Mutating a minibinder against an SPFH domain/Band 7 family protein

The target, an SPFH domain/Band 7 family protein from Pseudomonadota: MRLSDETRYPHPVLGPLTNDYTVGEFSVSFSVSENVGTSALTLIHEITLTEPSLLELVKSGKATVGCIVVCRDTYYNQLHKLSFENGSTDFQAGSLLNRVTLRPVIWLNDEKAELTSEFIHPEFGSSITVTQGDIIAIDMEYVITVGKAKLATMESIFELTKVPNMEEGKVEIDLECERIAILLGPKTFEAINLLRGQSMHQSVMLSAVYLPAVMEVLDQLRSNAGTYADRRWYTPFIAKCDLKGITLNENTPLLQGGQALLNNPVAKLEQLMEGDSKNGD

The starting 66-residue minibinder: MTLKEFKERLLEISDDPDSVKVEVFKTKRGNYFVVFSYYYDGLQHVKGTKYDKEKDEVDTSKILNN

Backbone model:
């Protein structure tokens, strides 16, 4: 089921798309967590509902908040109940891919109810009857991107690996694993791991550790385009290249490409000179 | 906050500035809303908020991030 922004209802509907209520808001905010190893997806939600009569219907269990989730590429089309006021919904790996639309709604559970609120526009008259399954609130349609090709940061493609007998300051890259392994000596690993995990400046990590690693990967891929195609890291890395307009061939510019893939971390080094953002402002 | 300032703030805080999307919608009844998405701390965030086109003000009261 997919509801259009143009849909008209014979009863008042709360939401950003209508003026049926003079006061009140219904909207849902989403955060999307994707497990890179399994491709399982979790949709985390927060509901805003401020119209008192609809809030009472939801809290009393007479109406349900949900989300219509549509994925054209997988033929997914399901209405999910959302716990009030926040919660999460898990999706099996492969059930959602690429472009997914999310449409929050509220519908009536009871067979029949009367909508009574001082905030309903007077044009609806003094008594409005709604029946089971009627949409009584609707939000905007949101779009998310899902899949192995979509990653939040290059750190989700890479892992730092401590190698007990490796020379300190030496850095090696292993492309054969599920993630690209950045191999480090024990002391170097601990120093880099502390920089990553504490009040550290990401620009230093990106410039000193990840940029050389990305350049090495670009170099390998521009020479051997298909060699690593079955590695788990390959699809999300190529997707990032595509997003940044980086074509993999013998002429791929390694340094410029690496900077672009990491969002030009050299430009962010000046943040180290402007003061520490962790000073609790 | 103006729409321009709002976009610039999202670009500043996002771990991946290229993931930032900001779209303005005008409803048939003349209301404006901003739908936006950005990546931060391993998550893709997707939200909507009211926009006063005449004053160029985005409602940040519920969606400010730190």
């Amino acid at each position: 089921m997919r509801l259009s922004d143009e849909t008209r209802y014979p009863h008042p509907v709360l939401g950003p798309l209508t003026n049926d209520y003079t006061v009140g808001e219904f909207s849902v905010s989403f955060s999307v967590s994707e497990n890179v190893g399994t491709s399982a997806l979790t949709l985390i939600h927060e509901i805003t509902l401020t119209e008192p009569s609809l809030l009472e219907l939801v809290k009393s269990g007479k109406a349900t908040v949900g989300c219509i989730v549509v994925c054209r590429d997988t033929y997914y089309n399901q209405l999910h109940k959302l716990s009030f006021e926040n919660g999460s919904t898990d999706f099996q790996a492969g059930s959602l891919l690429n472009r997914v639309t999310l449409r929050p709604v509220i519908w009536l559970n009871d067979e029949k109810a009367e909508l009574t609120s001082e905030f309903i526009h007077p044009e609806f008259g003094s008594s409005i009857t709604v029946t089971q399954g009627d949409i009584i609130a609707i939000d905007m349609e949101y779009v998310i991107t899902v899949g192995k090709a979509k990653l939040a940061t290059m750190e989700s493609i890479f892992e730092l690996t401590k190698v007990p007998n490796m020379e300190e300051g030496k850095v090696e890259i292993d492309l054969e694993c599920e993630r690209i392994a950045i191999l480090l000596g024990p002391k170097t690993f601990e120093a880099i791991n502390l920089l990553r995990g504490q009040s550290m400046h990401q620009s230093v990590m990106l410039s000193a550790v990840y940029l050389p690693a990305v350049m090495e990967v670009l170099d390998q891929l521009r020479s051997n385009a298909g060699t690593y195609a079955d590695r788990r890291w390959y699809t999300p890395f190529i997707a990032k290249c595509d997003l940044k307009g980086i074509t993999l061939n013998e002429n791929t510019p390694l340094l410029q490409g690496g900077q672009a893939l990491l969002n030009n971390p050299v430009a962010k080094l000046e943040q180290l000179m402007e003061g520490d953002s962790k000073n609790g402002d | 906050m103006t729409l321009k300032e709002f976009k610039e703030r999202l670009l500043e805080i996002s771990d991946d500035p290229d993931s930032v999307k900001v779209e303005v919608f005008k409803t048939k009844r003349g209301n404006y809303f901003v739908v936006f998405s950005y990546y931060y701390d391993g998550l893709q965030h997707v939200k909507g908020t009211k926009y006063d086109k005449e004053k160029d003000e985005v409602d940040t009261s519920k969606i400010l991030n730190n």

The site centred on an exposed target strand. The binder's third strand paired with it, Gln44 and Val46 making backbone hydrogen bonds to target Val32 and Phe30. Binder Val35, Gln44 and Val46 covered a neighbouring patch formed by target Met140, Tyr142 and Ile144. Binder Thr27, Arg29, Asn31 and Phe33 met the target's Pro16–Asn19 loop, and binder Lys62 formed a salt bridge with target Glu25. All structures and outcomes described here were computed predictions, not laboratory measurements.

1. Benchmarked against the starting design, the Lys28→Leu/Gln44→Ser mutant ranked about equally for predicted binding. Leu28 removed a positive charge near target Arg8 and rested against target Glu6. Ser44 kept the backbone pairing with target Val32 but lost glutamine's packing against Val32 and Ile144 and its hydrogen bond to the Thr145 backbone. The pose shifted. Relief of repulsion may have offset the lost contacts, and the starting design remained the current lead.

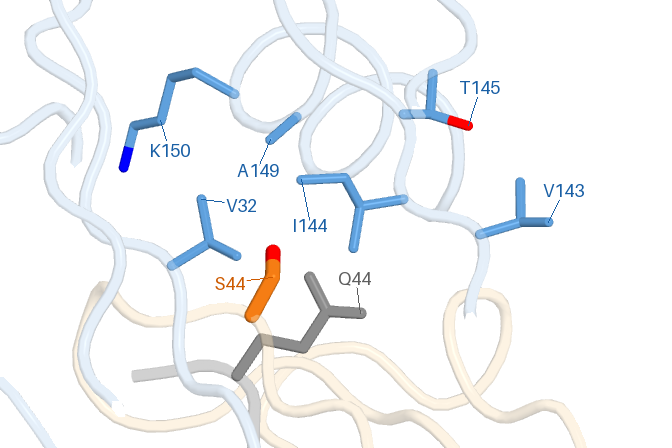
Gln44→Ser near target Val32, Ile144 and Thr145, with the old side chain gray, the new one orange and target residues blue. Here and below, any dashes link polar atoms that lie close in one sampled model; some don't hold up in repeat predictions, and the text doesn't count them.

2. With Asp16→Gln/Tyr39→Leu/Val46→Ile in place, the binder was predicted to underperform the current lead. Binder positions 16 and 39 had only grazed the target. Ile46 kept valine's contacts with target Phe30, Tyr142 and Ile144, but the pose moved and binder Gln44 lost its packing against target Val32 and Ile144. The extra methyl group may have crowded the paired strands, although it was not tested alone.

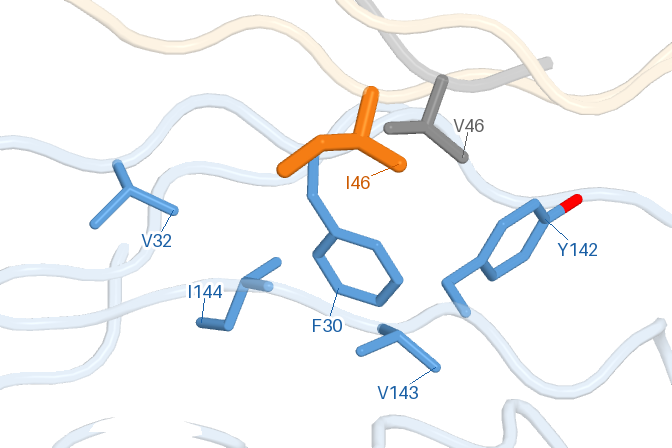
Val46→Ile among target Phe30, Tyr142 and Ile144.

3. Model output for Val35→Ala/Tyr39→Glu/Lys62→Leu indicated impaired binding. The mutant could not be placed reliably, so its contacts were unknown. Alanine offered less surface than valine to cover target Met140 and Tyr142, and leucine could not replace lysine's salt bridge to target Glu25. Either change could have contributed, as could Glu39, which replaced a tyrosine lying near target Lys150.

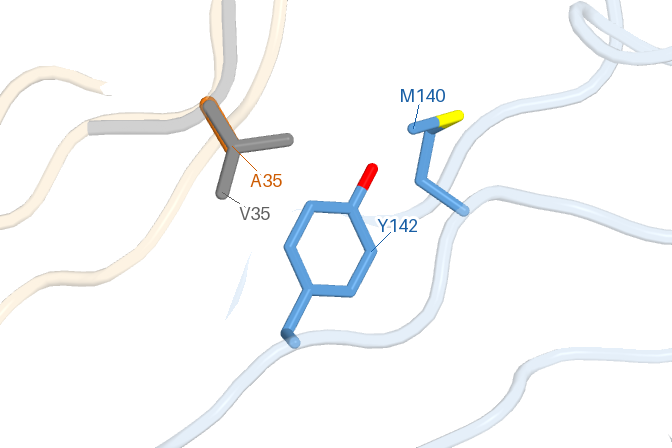
Val35→Ala beside target Met140 and Tyr142, with the mutant laid onto the earlier design's pose.

4. The binder bearing Phe33→Ser/Leu43→Val/Lys62→Gln was predicted to stick to the target less well than the current lead. Ser33 touched target Met140 instead of Pro16, and the shorter Val43 met target Ser31 instead of Ser33. Neutral Gln62 only brushed target Glu25, and binder Gln44 lost its packing against target Val32. The missing salt bridge was one plausible cost among several.

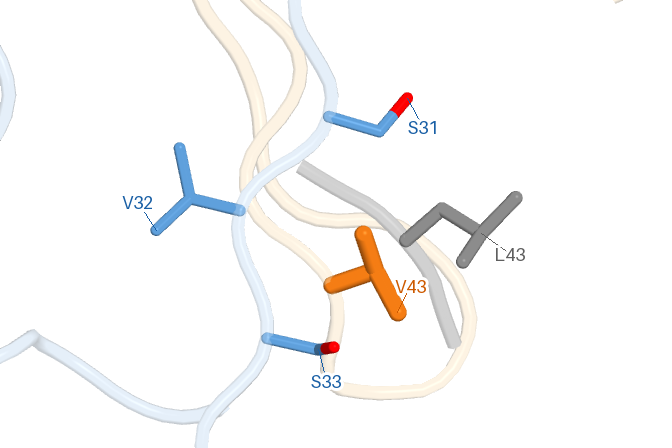
Leu43→Val against target Ser31, Val32 and Ser33.

5. Benchmarked against the current lead, the Asn31→Gln/Gln44→Ser mutant ranked far lower for predicted binding, and its pose was uncertain. Binder Asn31 had hydrogen-bonded to target Asn19, and glutamine's extra methylene may have misplaced the amide. The earlier tolerance of Ser44 cast suspicion on Gln31, but Leu28 might have masked a cost of serine in that first mutant.

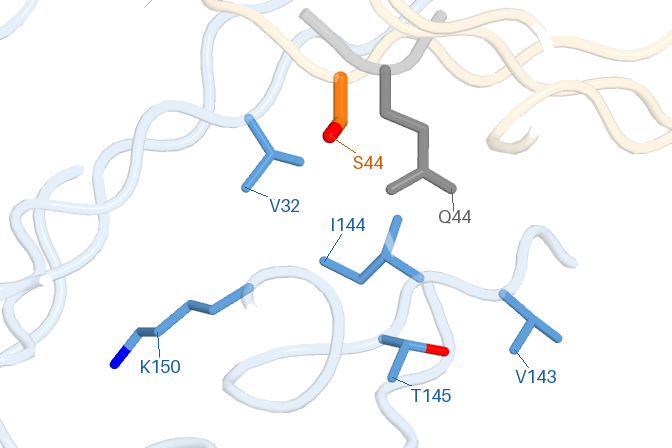
Gln44→Ser with target Val32, Ile144, Thr145 and Lys150.

6. With Leu11→Glu/Ser19→Asp/Thr27→Gly in place, the binder was predicted to outbind the current lead. Asp19 made a salt bridge to target Lys150 where serine had made no steady contact, while helical position 11 stayed out of the interface. Gly27 gave up most of threonine's packing against target Leu17. Nearby, binder Arg29 gained a hydrogen bond to target His121, and binder Asn31 one to the target's Pro16 backbone, so removing the side chain may have let this region settle. All three mutations were carried forward.

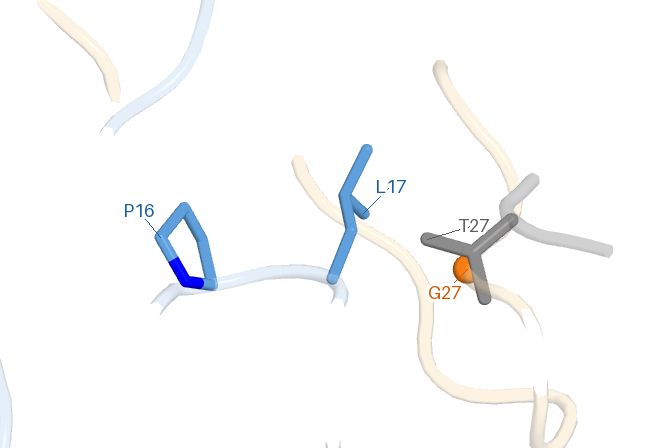
Thr27→Gly next to target Pro16 and Leu17.

7. Model output for Asp41→Phe/Gln44→Asn showed severely impaired binding, with no dependable placement of the binder. Asparagine retained the amide but shortened its reach, which may have cost the contacts with target Ile144 and Thr145. Shortening alone was an incomplete explanation, since serine had once been tolerated here. Phe41 also put a bulky hydrophobic ring into a binder loop position that had lacked a steady partner.

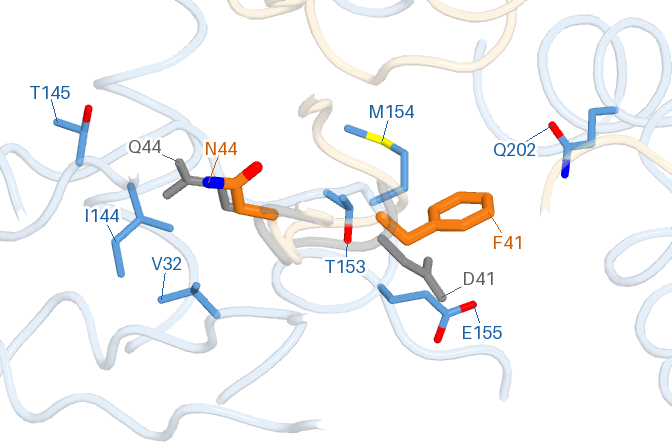
Asp41→Phe/Gln44→Asn near target Val32, Ile144, Thr145 and Thr153, with the mutant laid onto the earlier design's pose.

8. The binder bearing Glu11→Arg/Glu12→Ser/Lys47→Tyr was expected to bind more weakly than the current lead. Neither helical position held a contact before or after, and Tyr47 lay against target Ser29 just as lysine had. The contacts did not explain the result.

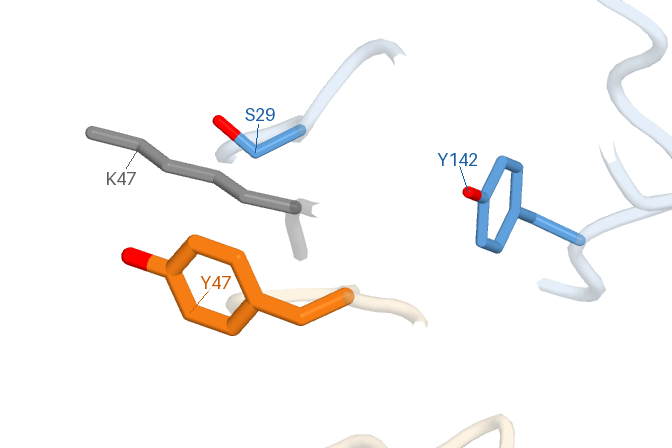
Lys47→Tyr with target Ser29 and Tyr142.

9. Benchmarked against the current lead, the Gln44→Met/Lys47→Leu mutant ranked far lower for predicted binding. Met44 preserved the strand pairing and touched target Ile144, but lost the packing against Val32 and had no amide to bond with the Thr145 backbone. Leu47 still met target Ser29. The pose shifted, and binder Arg29 lost its hydrogen bond to target His121. Greater hydrophobicity along this strand appeared to be a poor substitute for its polar side chains.

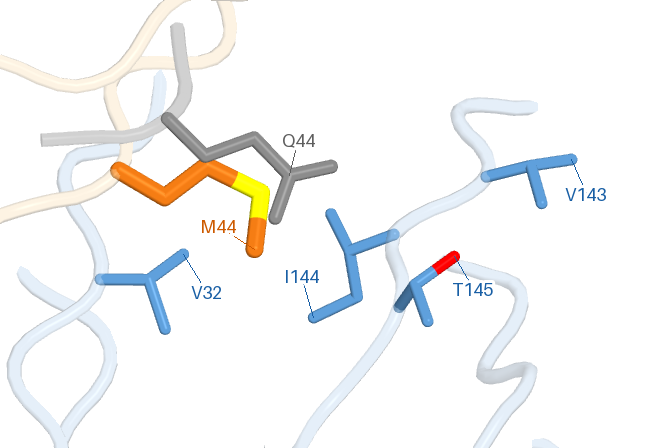
Gln44→Met among target Val32, Ile144 and Thr145.

10. With Gly27→Val/Arg29→Asn/Val46→Leu in place, the binder was predicted to fall far short of the current lead, and no trustworthy pose emerged. Binder Arg29 had engaged target Asn19 and His121 and formed a salt bridge with Glu123, a role for which asparagine lacked both length and charge. Val27 restored bulk beside target Leu17, and Leu46 enlarged a central strand residue. Their effects could not be separated.

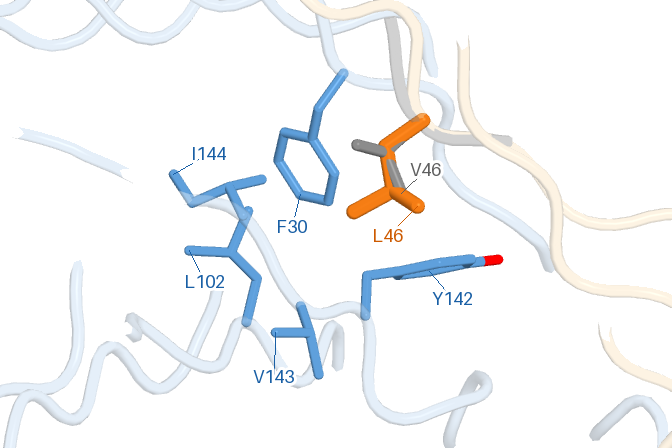
Val46→Leu near target Phe30, Tyr142 and Ile144, with the mutant laid onto the earlier design's pose.

11. Model output for Gly42→Glu/Gly48→Ser pointed to improved binding. Glycine at binder position 48 had scarcely reached target Tyr142, whereas serine both packed against it and hydrogen-bonded to it. Glu42 found no steady partner, making Ser48 the likelier contributor. Binder Lys62 also gained a hydrogen bond to target Ser27, although binder Arg29 lost its salt bridge and Asn31 its hydrogen bonds. This mutant became the current lead.

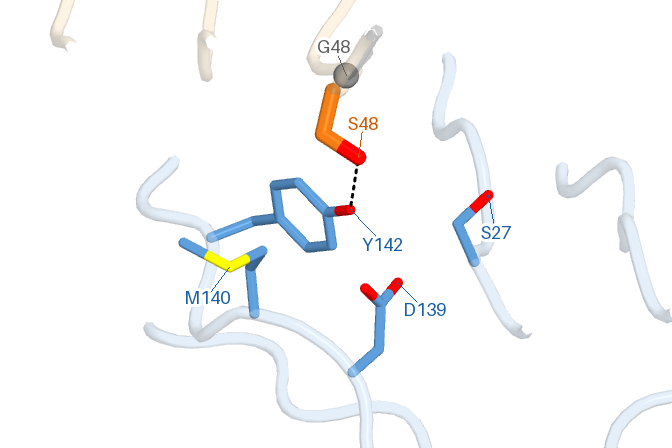
Gly48→Ser beside target Ser27 and Tyr142, with the old binder laid onto the new pose.

12. The binder bearing Lys28→Ile/Arg29→Gln/Val35→Ser was predicted to hold the target far less well than the current lead. Lys28 had lain along target Leu17, Thr18 and Asn19, but Ile28 reached only Asn19. Gln29 hydrogen-bonded to the target backbone at Asn19 rather than Tyr21. Small, polar Ser35 hardly reached target Met140 and Tyr142. Thinner coverage of both the loop and the hydrophobic patch probably contributed.

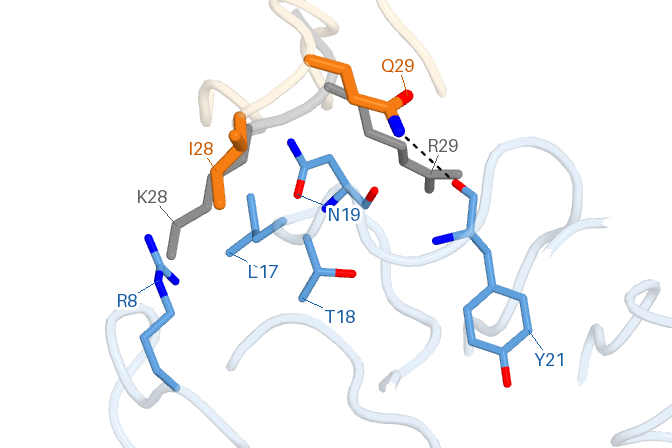
Lys28→Ile/Arg29→Gln along target Leu17, Thr18, Asn19 and Tyr21, with the old binder laid onto the new pose.

13. Benchmarked against the current lead, the Glu42→Gly/Thr60→Pro mutant ranked higher for predicted binding. The restored Gly42 lightly touched target Lys150–Thr153, and binder Asp15 gained packing against target Thr153. Position 60 made no steady contact with either side chain. Glycine may have allowed a closer approach, and proline may have stiffened its loop, but neither effect was isolated. Both mutations were kept.

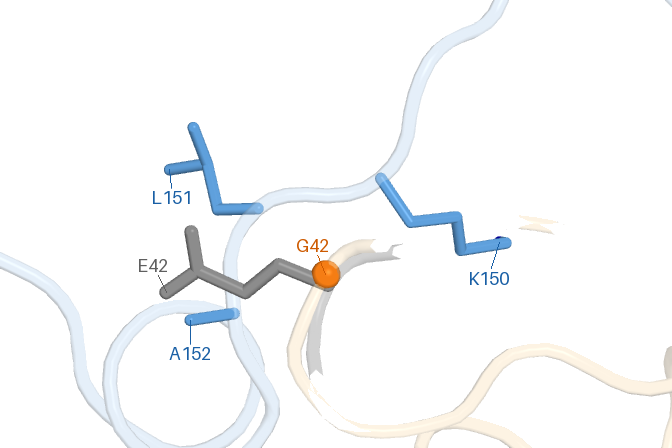
Glu42→Gly near target Lys150, Leu151 and Ala152, with the old binder laid onto the new pose.

14. With Phe33→Trp/Lys62→Phe in place, the binder was predicted to underperform the current lead. Trp33 hydrogen-bonded to the target's Pro16 backbone and extended its packing to Glu25 and Met140, and binder Asp15, Asp16 and Asp18 gained polar contacts. Phe62, however, lost lysine's bonds to target Glu25 and Ser27. That loss may have outweighed the additions.

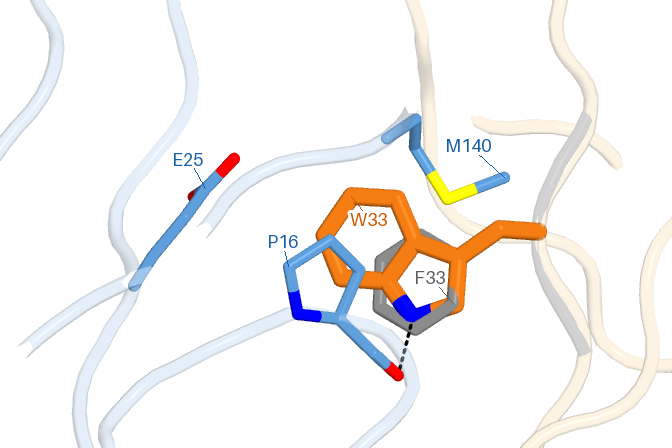
Phe33→Trp among target Pro16, Glu25 and Met140, with the old binder laid onto the new pose.

15. Model output for Lys26→Arg/Asp41→Glu/Lys62→Ile suggested weaker binding. Arg26, like lysine, only skimmed target Leu17. In the current lead, binder Asp41 had a backbone hydrogen bond to target Thr153 and a salt bridge to Lys240, and Glu41 kept neither. Ile62 again gave up target Glu25 and Ser27. Lost charge pairing at either position could have explained the decline.

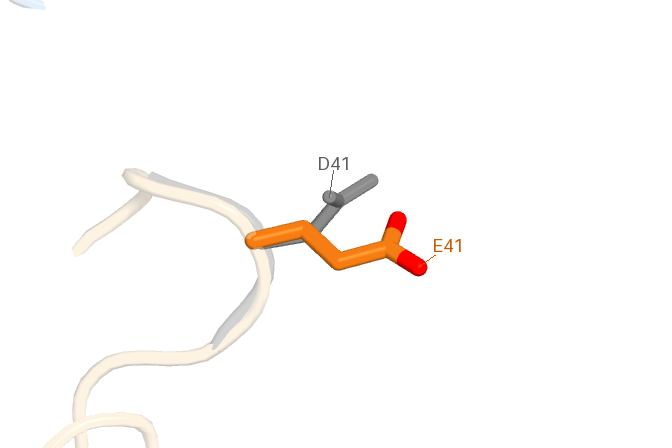
Asp41→Glu, with the old binder laid onto the new pose and no target residue close enough to be drawn.

16. The binder bearing Asp18→His/Phe33→Glu/Asp41→Glu was predicted to stick to the target better than the current lead. Position 18 remained without a steady contact. Glu33 packed against target Pro16 and Met140, showing that an aromatic ring was unnecessary there. Glu41 again lost aspartate's bonds and only grazed target Arg232, but in a shifted pose binder Asp15 formed a salt bridge with Arg232 and binder Phe25 reached target Leu17. The tolerance of Glu41 here made Ile62 the stronger suspect in the preceding mutant. All three mutations were kept.

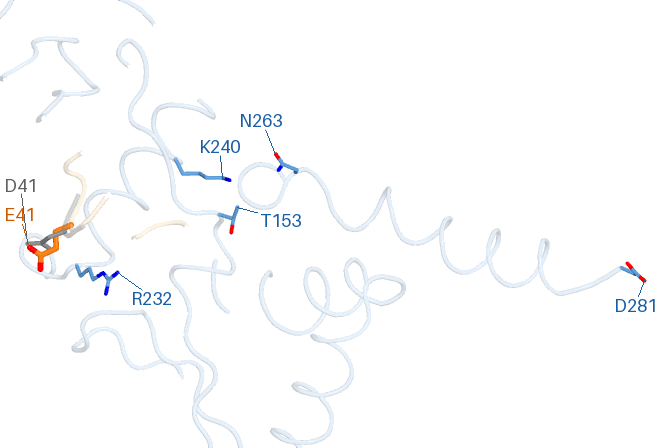
Asp41→Glu with target Thr153, Arg232 and Lys240.

This last mutant was the best overall, with a confidently modelled interface and far better predicted binding than the start. It carried Leu11→Glu/Asp18→His/Ser19→Asp/Thr27→Gly/Phe33→Glu/Asp41→Glu/Gly48→Ser/Thr60→Pro.

The final sequence: MTLKEFKERLEEISDDPHDVKVEVFKGKRGNYEVVFSYYYEGLQHVKSTKYDKEKDEVDPSKILNN

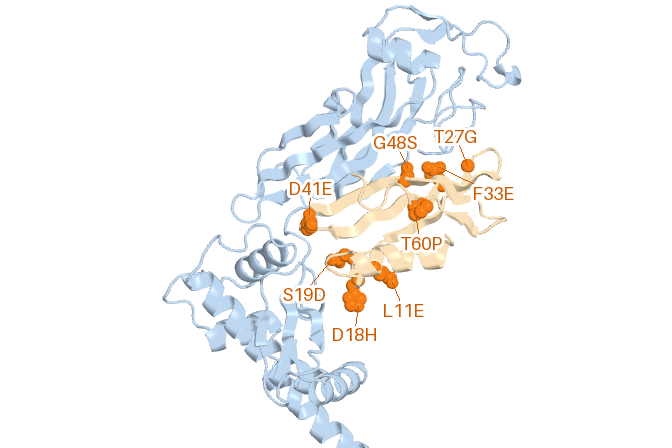
The whole final complex, with the target pale blue, the binder pale orange and side chains that differ from the start as orange spheres.

The predictions favored a binder strand paired with target Phe30–Val32, with binder Val46 and Val35 covering the hydrophobic patch around target Tyr142. They favored a long amide at binder position 44 to reach target Ile144 and Thr145, and a small hydroxyl side chain at 48 to bond with Tyr142. Around this core, the preferred binder residues were Lys62 for target Glu25 and Ser27, Arg29 for target His121 and Glu123, Asn31 for the target's Pro16–Asn19 loop, and Asp15 for target Arg232. Glycine appeared to suit binder positions 27 and 42, while position 33 accepted glutamate.

Because mutations always came in groups, the warnings were inferences too. The predictions disfavored mutants that shrank the binder's Val35, enlarged Val46, shortened Arg29, or put hydrophobic side chains in place of Gln44 or Lys47. Most consistently, every mutant that removed the positive charge of Lys62 was predicted to bind less well.